Sequence substitutions in a minibinder against a diguanylate cyclase

The target was a diguanylate cyclase from Gammaproteobacteria.

Target sequence: MEHQLHSGTAKLTLVEGGRHTEINYGKANSKATANVFARLPSILQTTLMLEELLGLFQEQTQPILAFDSFHFLHQGVYQVDSDTAHHHRCHYKLEMNGTYLGDLTLTRRHKFSDSDIKLLEDLLCLLVYPIRNCLLYRQALSSALKDNLTGLGNRSAYETNLTREIDIARRHQTPLSLLVMDIDNFKNINDSYGHNSGDRALKVVADTVVQALRLSDACYRFGGEEFTILLGNTDIKAARLVAERIRIAVSQILCNDGKQNFSFTASLGIAQLHQREQGYHLFERADMALYQAKQTGRNLTVCAPSPAQV

Starting binder sequence: SVEEDLAAFEAALRRLLDEDGFPEAAFEKVMEIATKAIREEQAVRITATLPNASGLDGQRILEYTR

Backbone model:
């Protein structure tokens, strides 16, 4: 039987031991219950943040179905600690199209009656798609910000974090430096050793750069063979030392195509953020320094010129 | 409906654009990925483990359809 409290024709089907039983809890039996069902769908559409969603659900449902804790884990099951080990609980596993989404656990001190469980499952009809939206947002955001080949942040991640780092640097009056790096003659690597070897080189470069950085530093894949590196609280002198450490480490990489070893180098351009400079202009200065490194022989680090002091 | 789900998702995502720390450059890509996923979706299945049953609780599977 269909549940008529949702928009459209959504329905809940209970499956136990291979049997299908449709659940129809009918209309709400109290004014408080009716009010919750009327308001909850719009309230649960206001956020894509899972913790906020679960808090809103718990807050709105307390008058009609009280519980002491409410947990959702998308990777594993909530572990009951000693404080809640003796509580009664309901546990629900969410799946979509056969794909595991997560586990929902509710606990309280007193038993969940059959009518409590029926009401809870009716309320879960209203929560299922909002949870899906929060999880979909997390997955979509991660995919939108990550380079699949190297695991580094992508260009979008770089642009967002650059804006944030500029704001931090200005607020605290600390230096910020940007490195732009390009693998020298990367087309020749692909032409001589194949695209699989080029992809392997990119992965090894990404790992090598990350290992040369501090925890507070960040590296991004900006383009095909281009990388950007943000160095917070780092002036041009310190940035040069980091860039040279990276350049040398890259030059020491030895790749193999299954038959022969090959190596390569990288060129780097460096710029330090000026007062009132926009992130686009900072990038442009570092990119011009990189161009100079390439024009003067490759396997070099070049710093962007400092403006005259006023 | 699918259209209603997409409208709700987009409205919630636009509210995040007004908050600190949201990566504005990701908005269109997030919408692209979410639109594809919502349009390909058919059912959500919930399974349950009930408390205090006699130690042989079966899983309850709750299926949702649009």
């Amino acid at each position: 039987m269909e549940h008529q409290l949702h928009s459209g024709t959504a329905k809940l089907t209970l499956v136990e031991g291979g049997r299908h039983t449709e659940i129809n809890y009918g209309k709400a039996n109290s004014k408080a219950t009716a009010n919750v069902f009327a308001r909850l769908p719009s309230i649960l559409q206001t956020t894509l943040m899972l913790e906020e969603l679960l808090g809103l659900f718990q807050e709105q449902t307390q008058p009609i179905l009280a519980f002491d804790s409410f947990h959702f884990l998308h990777q594993g099951v909530y572990q009951v600690d000693s404080d809640t080990a003796h509580h009664h609980r309901c546990h629900y596993k969410l799946e979509m199209n056969g794909t595991y989404l997560g586990d929902l656990t509710l606990t309280r001190r007193h038993k969940f009656s059959d009518s409590d469980i029926k009401l809870l499952e009716d309320l879960l009809c209203l929560l299922v798609y909002p949870i899906r939206n929060c999880l979909l947002y997390r997955q979509a955001l991660s995919s939108a910000l990550k380079d699949n080949l190297t695991g580094l942040g992508n260009r979008s991640a770089y642009e967002t974090n650059l804006t944030r780092e500029i704001d931090i640097a200005r607020r605290h009056q600390t230096p910020l430096s940007l490195l732009v790096m390009d693998i020298d003659n990367f087309k020749n690597i692909n032409d001589s050793y194949g695209h699989n070897s080029g992809d392997r080189a990119l992965k090894v470069v990404a790992d090598t750069v990350v290992q040369a950085l501090r925890l507070s530093d960040a590296c991004y894949r900006f383009g095909g063979e281009e990388f950007t590196i943000l160095l917070g609280n780092t002036d041009i002198k310190a940035a040069r030392l980091v860039a040279e450490r990276i350049r040398i480490a890259v030059s020491q990489i030895l790749c193999n195509d299954g038959k022969q070893n090959f190596s390569f180098t990288a060129s780097l351009g460096i710029a330090q953020l000026h007062q009132r400079e926009q992130g686009y202009h900072l990038f442009e200065r570092a990119d011009m320094a990189l161009y100079q490194a390439k024009q003067t022989g490759r396997n070099l680090t070049v710093c962007a010129p400092s403006p005259a002091q006023v | 409906s699918v259209e209603e789900d997409l409208a709700a998702f987009e409205a919630a995502l636009r509210r995040l654009l007004d908050e600190d720390g949201f990566p504005e450059a990701a908005f269109e890509k997030v919408m692209e990925i979410a639109t594809k996923a919502i349009r390909e979706e058919q059912a959500v299945r919930i399974t349950a483990t009930l408390p205090n049953a006699s130690g042989l609780d079966g899983q309850r599977i709750l299926e949702y359809t649009r």

All structures and outcomes were computed rather than measured, with each substitution judged by how a structure prediction model scored the interface.

The first mutant was F9W/I46V. Binder F9, in helix 1, lay against target L48, N133, L136 and Y137, while binder I46, in strand 1, contacted target Y92, L94 and V128. The predicted effect was strongly negative, and the binder could not be placed reliably. Crowding by tryptophan or looser packing by valine could have been responsible.

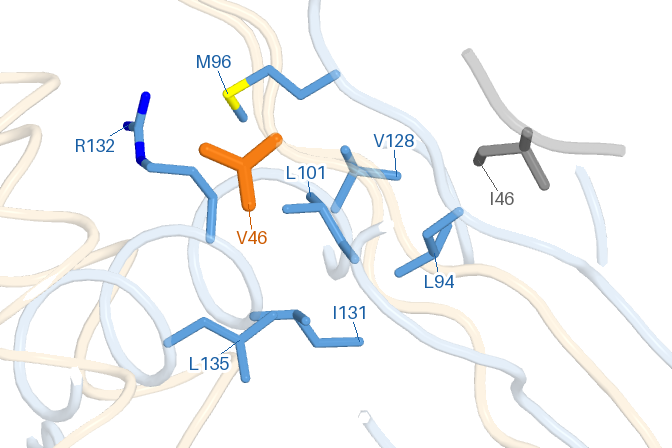
I46V near target L94, M96 and V128, with the old side chain in gray, the new one in orange and target residues in blue. Each close-up shows one of several predicted models, with close polar atoms joined by dashes; the text follows the consensus of the predictions, so the two can differ.

E41G/A48L/Y64F altered binder E41, a loop residue that touched target M96 and formed a salt bridge with target R132. It also changed binder A48 (strand 1), next to target Y92, and binder Y64 (strand 2), next to target L12, V128 and Y129. This mutant was far inferior by the score. No dependable complex emerged, so removal of the salt bridge could not be separated from the other changes.

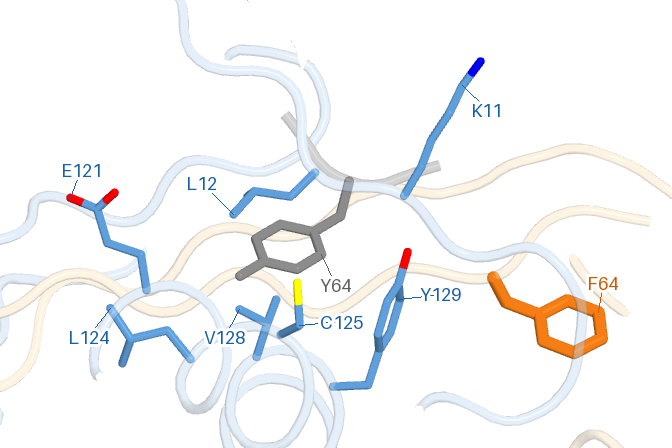
Y64F with target L12, C125, V128 and Y129.

I46V was then made alone, shortening the side chain that met target Y92, L94 and V128. Its predicted effect was strongly negative, again leaving the binder's position uncertain. Valine suits a strand well, so the likely cause was a poorer fill of this hydrophobic site. This substitution was sufficient to explain the first mutant, leaving the effect of F9W unknown.

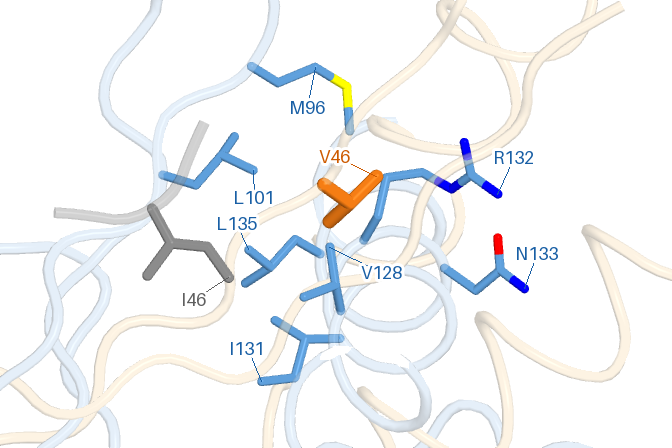
I46V with target M96, V128 and I131.

In L16P/E63R, the replaced binder residues were L16 of helix 1, which rested on target L48 and Y137, and E63 of strand 2, which only grazed target K11, L12, T13 and V15. By the score, the mutant was far inferior to the parent sequence, still the starting design, and it gave no reliable binding mode. Proline may have disrupted the helix, although the charge reversal was not tested separately.

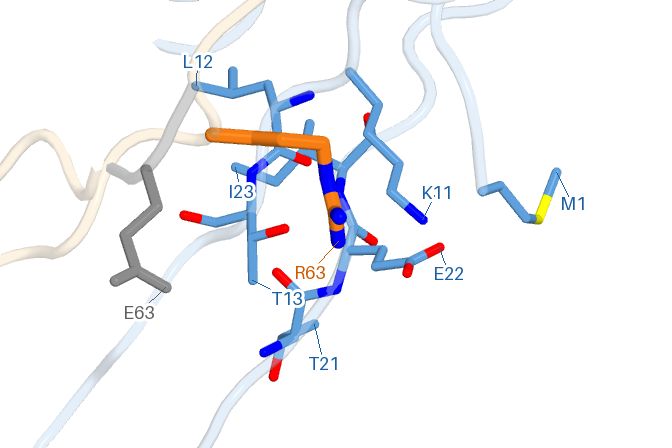
E63R beside target K11, L12 and T13.

A43H changed a strand 1 alanine whose backbone paired with that of target N97. The predicted effect was positive, and the mutant became the parent sequence. Binder H43 retained the pairing and added a further backbone-mediated hydrogen bond with target N97, while binder P51 lost contact with target C90. Firmer attachment at the start of the strand may explain the gain.

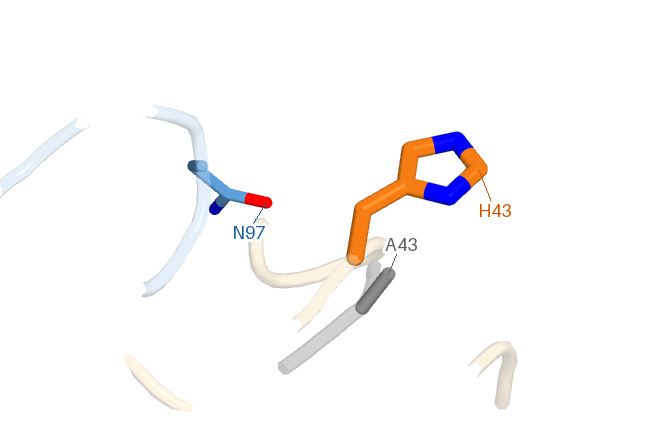
A43H beside target N97.

I61T replaced a strand 2 isoleucine that shared a backbone hydrogen bond with target V15. The score was essentially unchanged, and the substitution was not kept. Threonine lay only loosely against target V15 and E16, suggesting that the bond contributed little or was offset by small packing changes elsewhere.

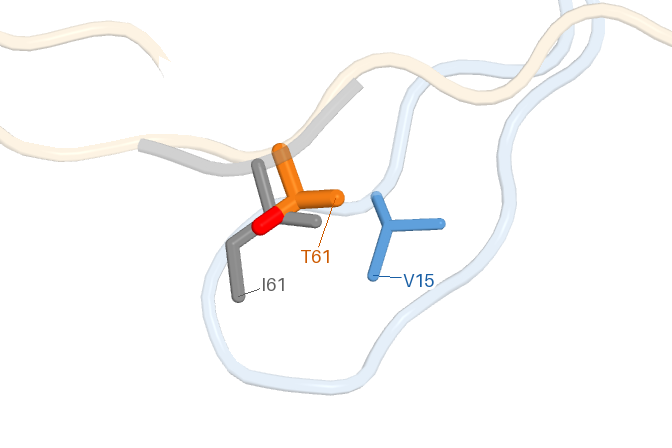
I61T beside target V15.

Both substitutions of D5E/L17M fell in helix 1, where binder D5 formed a salt bridge with target R132 and binder L17 made no consistent contact. The mutant was superior by the score and was carried forward. Binder E5 kept the salt bridge and added a hydrogen bond to target N133, whereas binder M17 remained off the interface. The longer reach of glutamate was a plausible explanation, but an indirect effect of methionine could not be excluded.

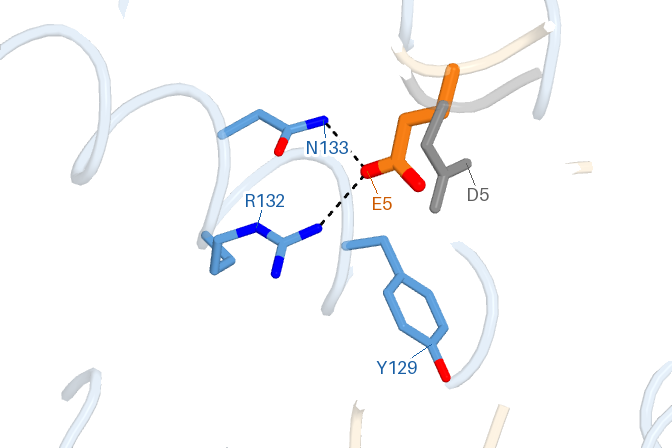
D5E with target Y129, R132 and N133.

A26E/P51I/Y64F involved three separate regions. Binder A26, in helix 2, skimmed target A144 and L145, and binder P51, in strand 1, contacted target R89, C90 and F112. Binder Y64 now lay against target L5, C125 and Y129, with a hydrogen bond to the C125 backbone. The combination had a positive predicted effect and became the parent sequence. Binder E26 reached target A144, and binder F64 stayed against target C125 and Y129 without the hydrogen bond. Binder I51 paired its backbone with target R89. Isoleucine has the amide hydrogen that proline lacks, so extended strand pairing may have helped, although no substitution was isolated. The result also made Y64F a less likely cause of the loss with E41G/A48L/Y64F.

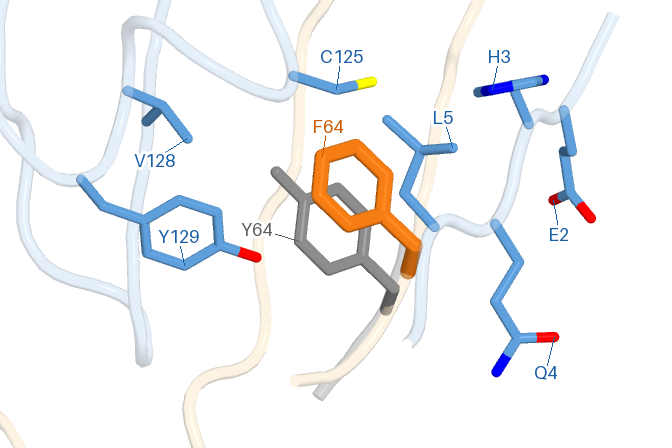
Y64F with target L5, C125 and Y129.

F22Y/A53D/S54Q was confined to the binder's loops, where F22 contacted target L141, A53 lay at the fringe of target H86, H87 and H88, and S54 had no regular partner. The predicted effect was neutral, and the parent sequence was retained. Binder Y22 spread across target L141, L145, S156 and T160, but the wider footprint brought no evident benefit in this combination.

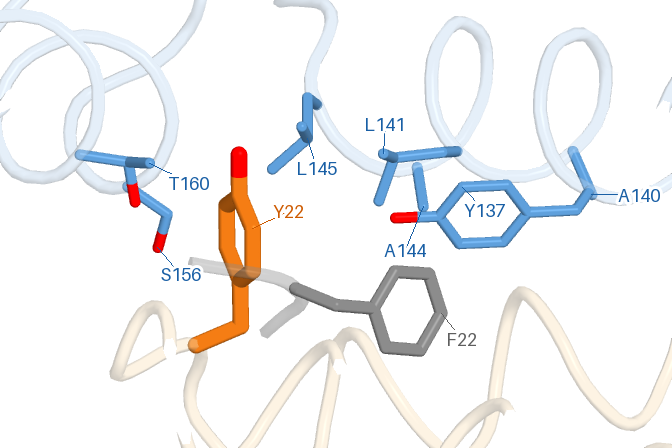
F22Y with target L141, L145, S156 and T160.

R60V/E63N/F64Y altered the binder's strand 2, in which R60 formed a salt bridge with target E121, E63 sat near the similarly charged target E2, and F64 contacted target C125 and Y129. This mutant proved far inferior by the score. The binder shifted, leaving its V60 and N63 with marginal contacts and its Y64 against target Y129 alone. Because earlier parent sequences had tolerated tyrosine at position 64, loss of the salt bridge was the more likely main cause.

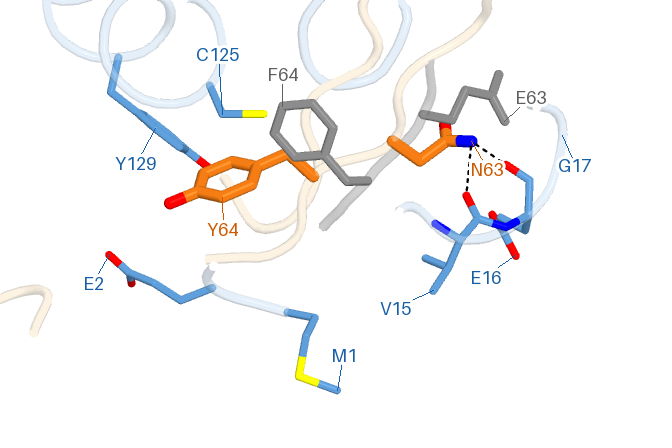
F64Y and E63N with target E2, V15, C125 and Y129.

F9L/I51P replaced binder F9, then in contact with target L48 and N133, and binder I51, the backbone partner of target R89. A large negative effect was predicted. In a displaced complex, binder L9 met target L48 and Y137, the proline no longer paired with target R89, and helix 1 lost contacts with target Q45 and T46. Both the shorter pairing and the missing aromatic ring may have contributed.

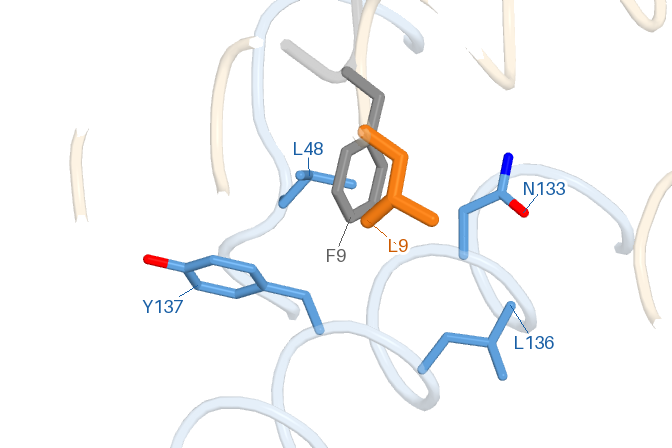
F9L with target L48, N133, L136 and Y137.

A48R introduced a long, charged side chain where the binder's strand 1 alanine had touched target Y92. It was inferior to the parent sequence by the score. Arginine kept that contact and formed a salt bridge with target E121, but binder L50 lost target C90 and I117, and binder I51 lost its backbone bond to target R89. The added bulk probably loosened the end of the strand, a reading also compatible with the earlier mutant containing A48L.

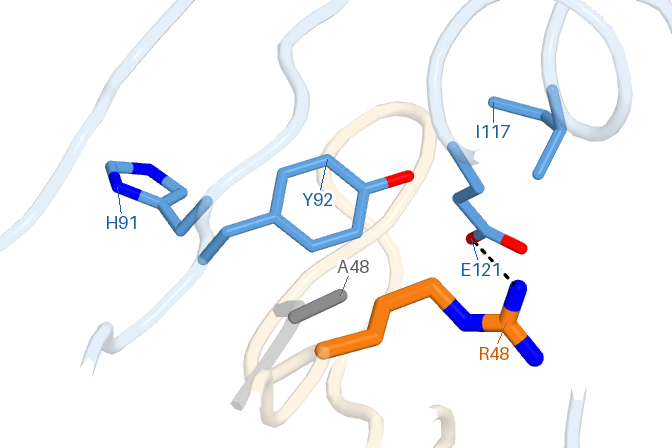
A48R with target Y92, I117 and E121.

F64P exchanged the strand 2 ring lying against target C125 and Y129 for proline. The predicted effect was strongly negative. Proline still contacted target C125, V128 and Y129, but the binder moved, and helix 1 lost both its hydrogen bond to target N133 and the contact between binder L16 and target L48. Since phenylalanine and tyrosine had both been accommodated, the position appeared to need an aromatic ring, an undistorted strand, or both.

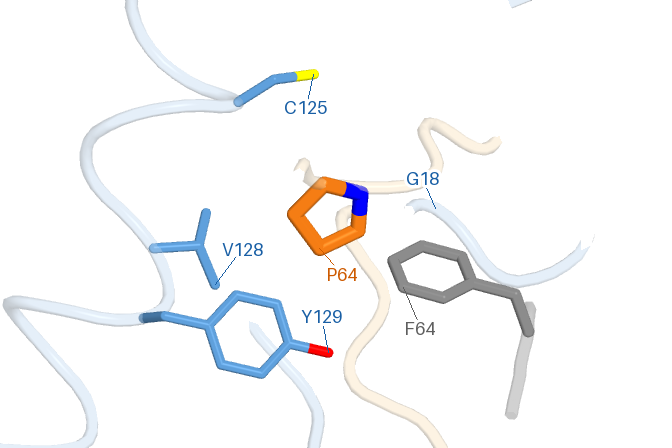
F64P with target C125, V128 and Y129.

A53D was next examined alone, at the binder loop position bordering target H86, H87 and H88. It left the score about level and was not adopted. Aspartate made only glancing contact with target A85, H86 and H87, consistent with a peripheral site and with the neutral triple mutant that had included it.

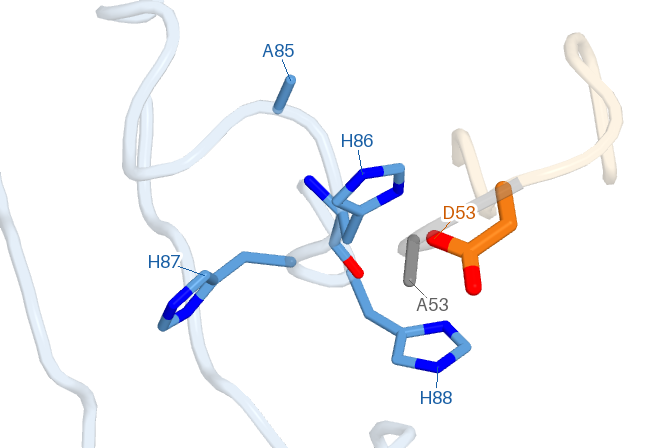
A53D beside target A85, H86, H87 and H88.

Q42V/R45Y/N52E spanned the binder's strand 1, where Q42 lightly touched target N97 and Y129, R45 paired with the backbone of target E95, and N52 contacted target H88. The score placed this mutant far below the parent sequence. Binder V42 had no stable contact, binder Y45 paired with target N97, and binder E52 paired with target H91 while forming a salt bridge with target R89. The strand thus appeared to have slipped along the target into a less favorable register, though the substitution responsible was not identified.

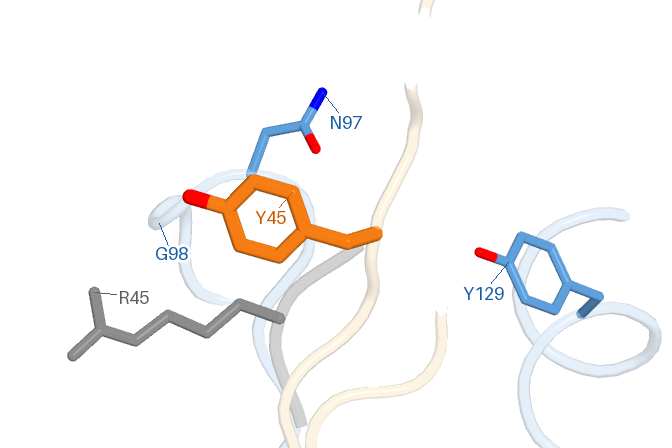
R45Y with target N97, G98 and Y129.

A8K/L50S/R60K changed binder A8 (helix 1), next to target Q45, binder L50 (strand 1), against target C90 and I117, and binder R60 (strand 2), the salt-bridge partner of target E121. The predicted effect was strongly negative, and no trustworthy arrangement was obtained. Serine probably could not replace the hydrophobic packing of leucine, but either lysine could also have interfered.

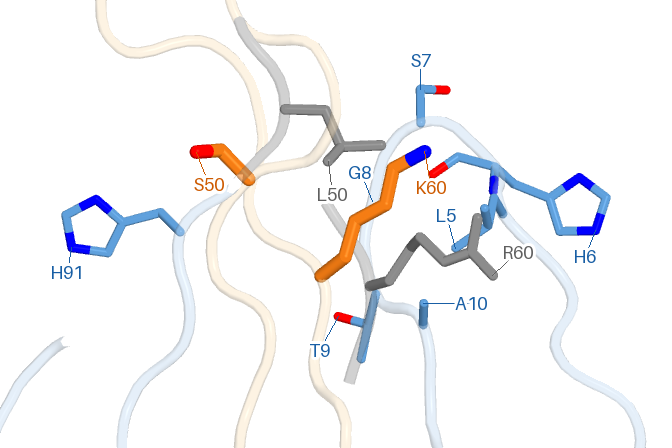
R60K and L50S with target L5, H6, S7 and H91.

E26A/S54Q restored alanine where binder E26 in helix 2 had contacted target A144, and changed binder S54, a loop residue with no persistent contact. No appreciable effect was predicted, so the parent sequence stood. Binder A26 only brushed target A144 and L145, while binder K29 and V30 regained contact with target A144 and L141, respectively. This suggested that the earlier gain from A26E/P51I/Y64F had come mainly from position 51, position 64 or both.

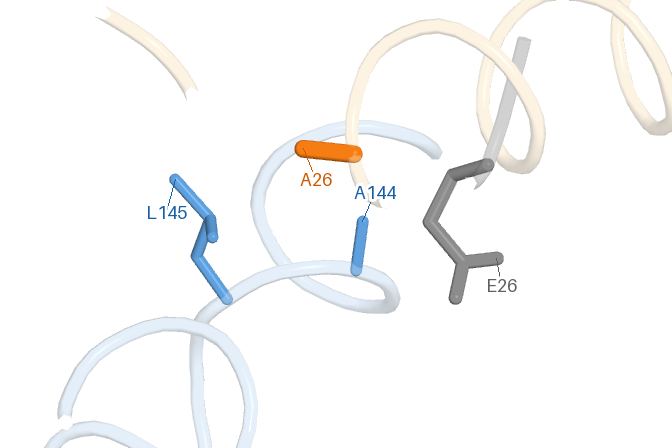
E26A beside target A144 and L145.

The best design carried D5E/L17M/A26E/A43H/P51I/Y64F. It was far superior to the starting sequence by the score, and its interface was predicted with confidence.

Final binder sequence: SVEEELAAFEAALRRLMDEDGFPEAEFEKVMEIATKAIREEQHVRITATLINASGLDGQRILEFTR

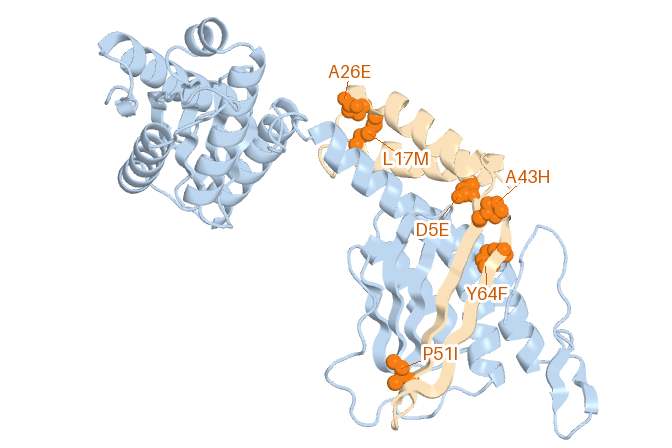
The final complex, with the target in pale blue, the binder in pale orange and the side chains that differ from the start as orange spheres.

Overall, the predictions favored a binder whose strand 1 paired along the target's strand, with binder positions 43, 45, 47, 49 and 51 hydrogen bonded to the backbones of target N97, E95, K93, H91 and R89. Histidine was preferred to alanine at binder position 43, and isoleucine probably to proline at 51. Among the intervening binder residues, the predictions favored isoleucine over valine at 46 against target Y92 and L94, a small residue at 48 against target Y92, and probably a hydrophobic one at 50 against target C90 and I117.

On the target's helices, the favored binder placed aromatic rings at position 9, against target L48, and position 64, against target C125 and Y129, with leucine at 16 against target L48 and Y137. It also matched charges, with glutamate at 5 for target R132 and arginine at 60 for target E121. Most of these preferences were inferred from combined substitutions. Binder positions 22, 26, 53, 54 and 61 tolerated the changes tried. The predictions argued against proline within the contacting helices and strands, against trimming hydrophobic side chains on strand 1, and against new salt bridges gained at the expense of strand pairing or register.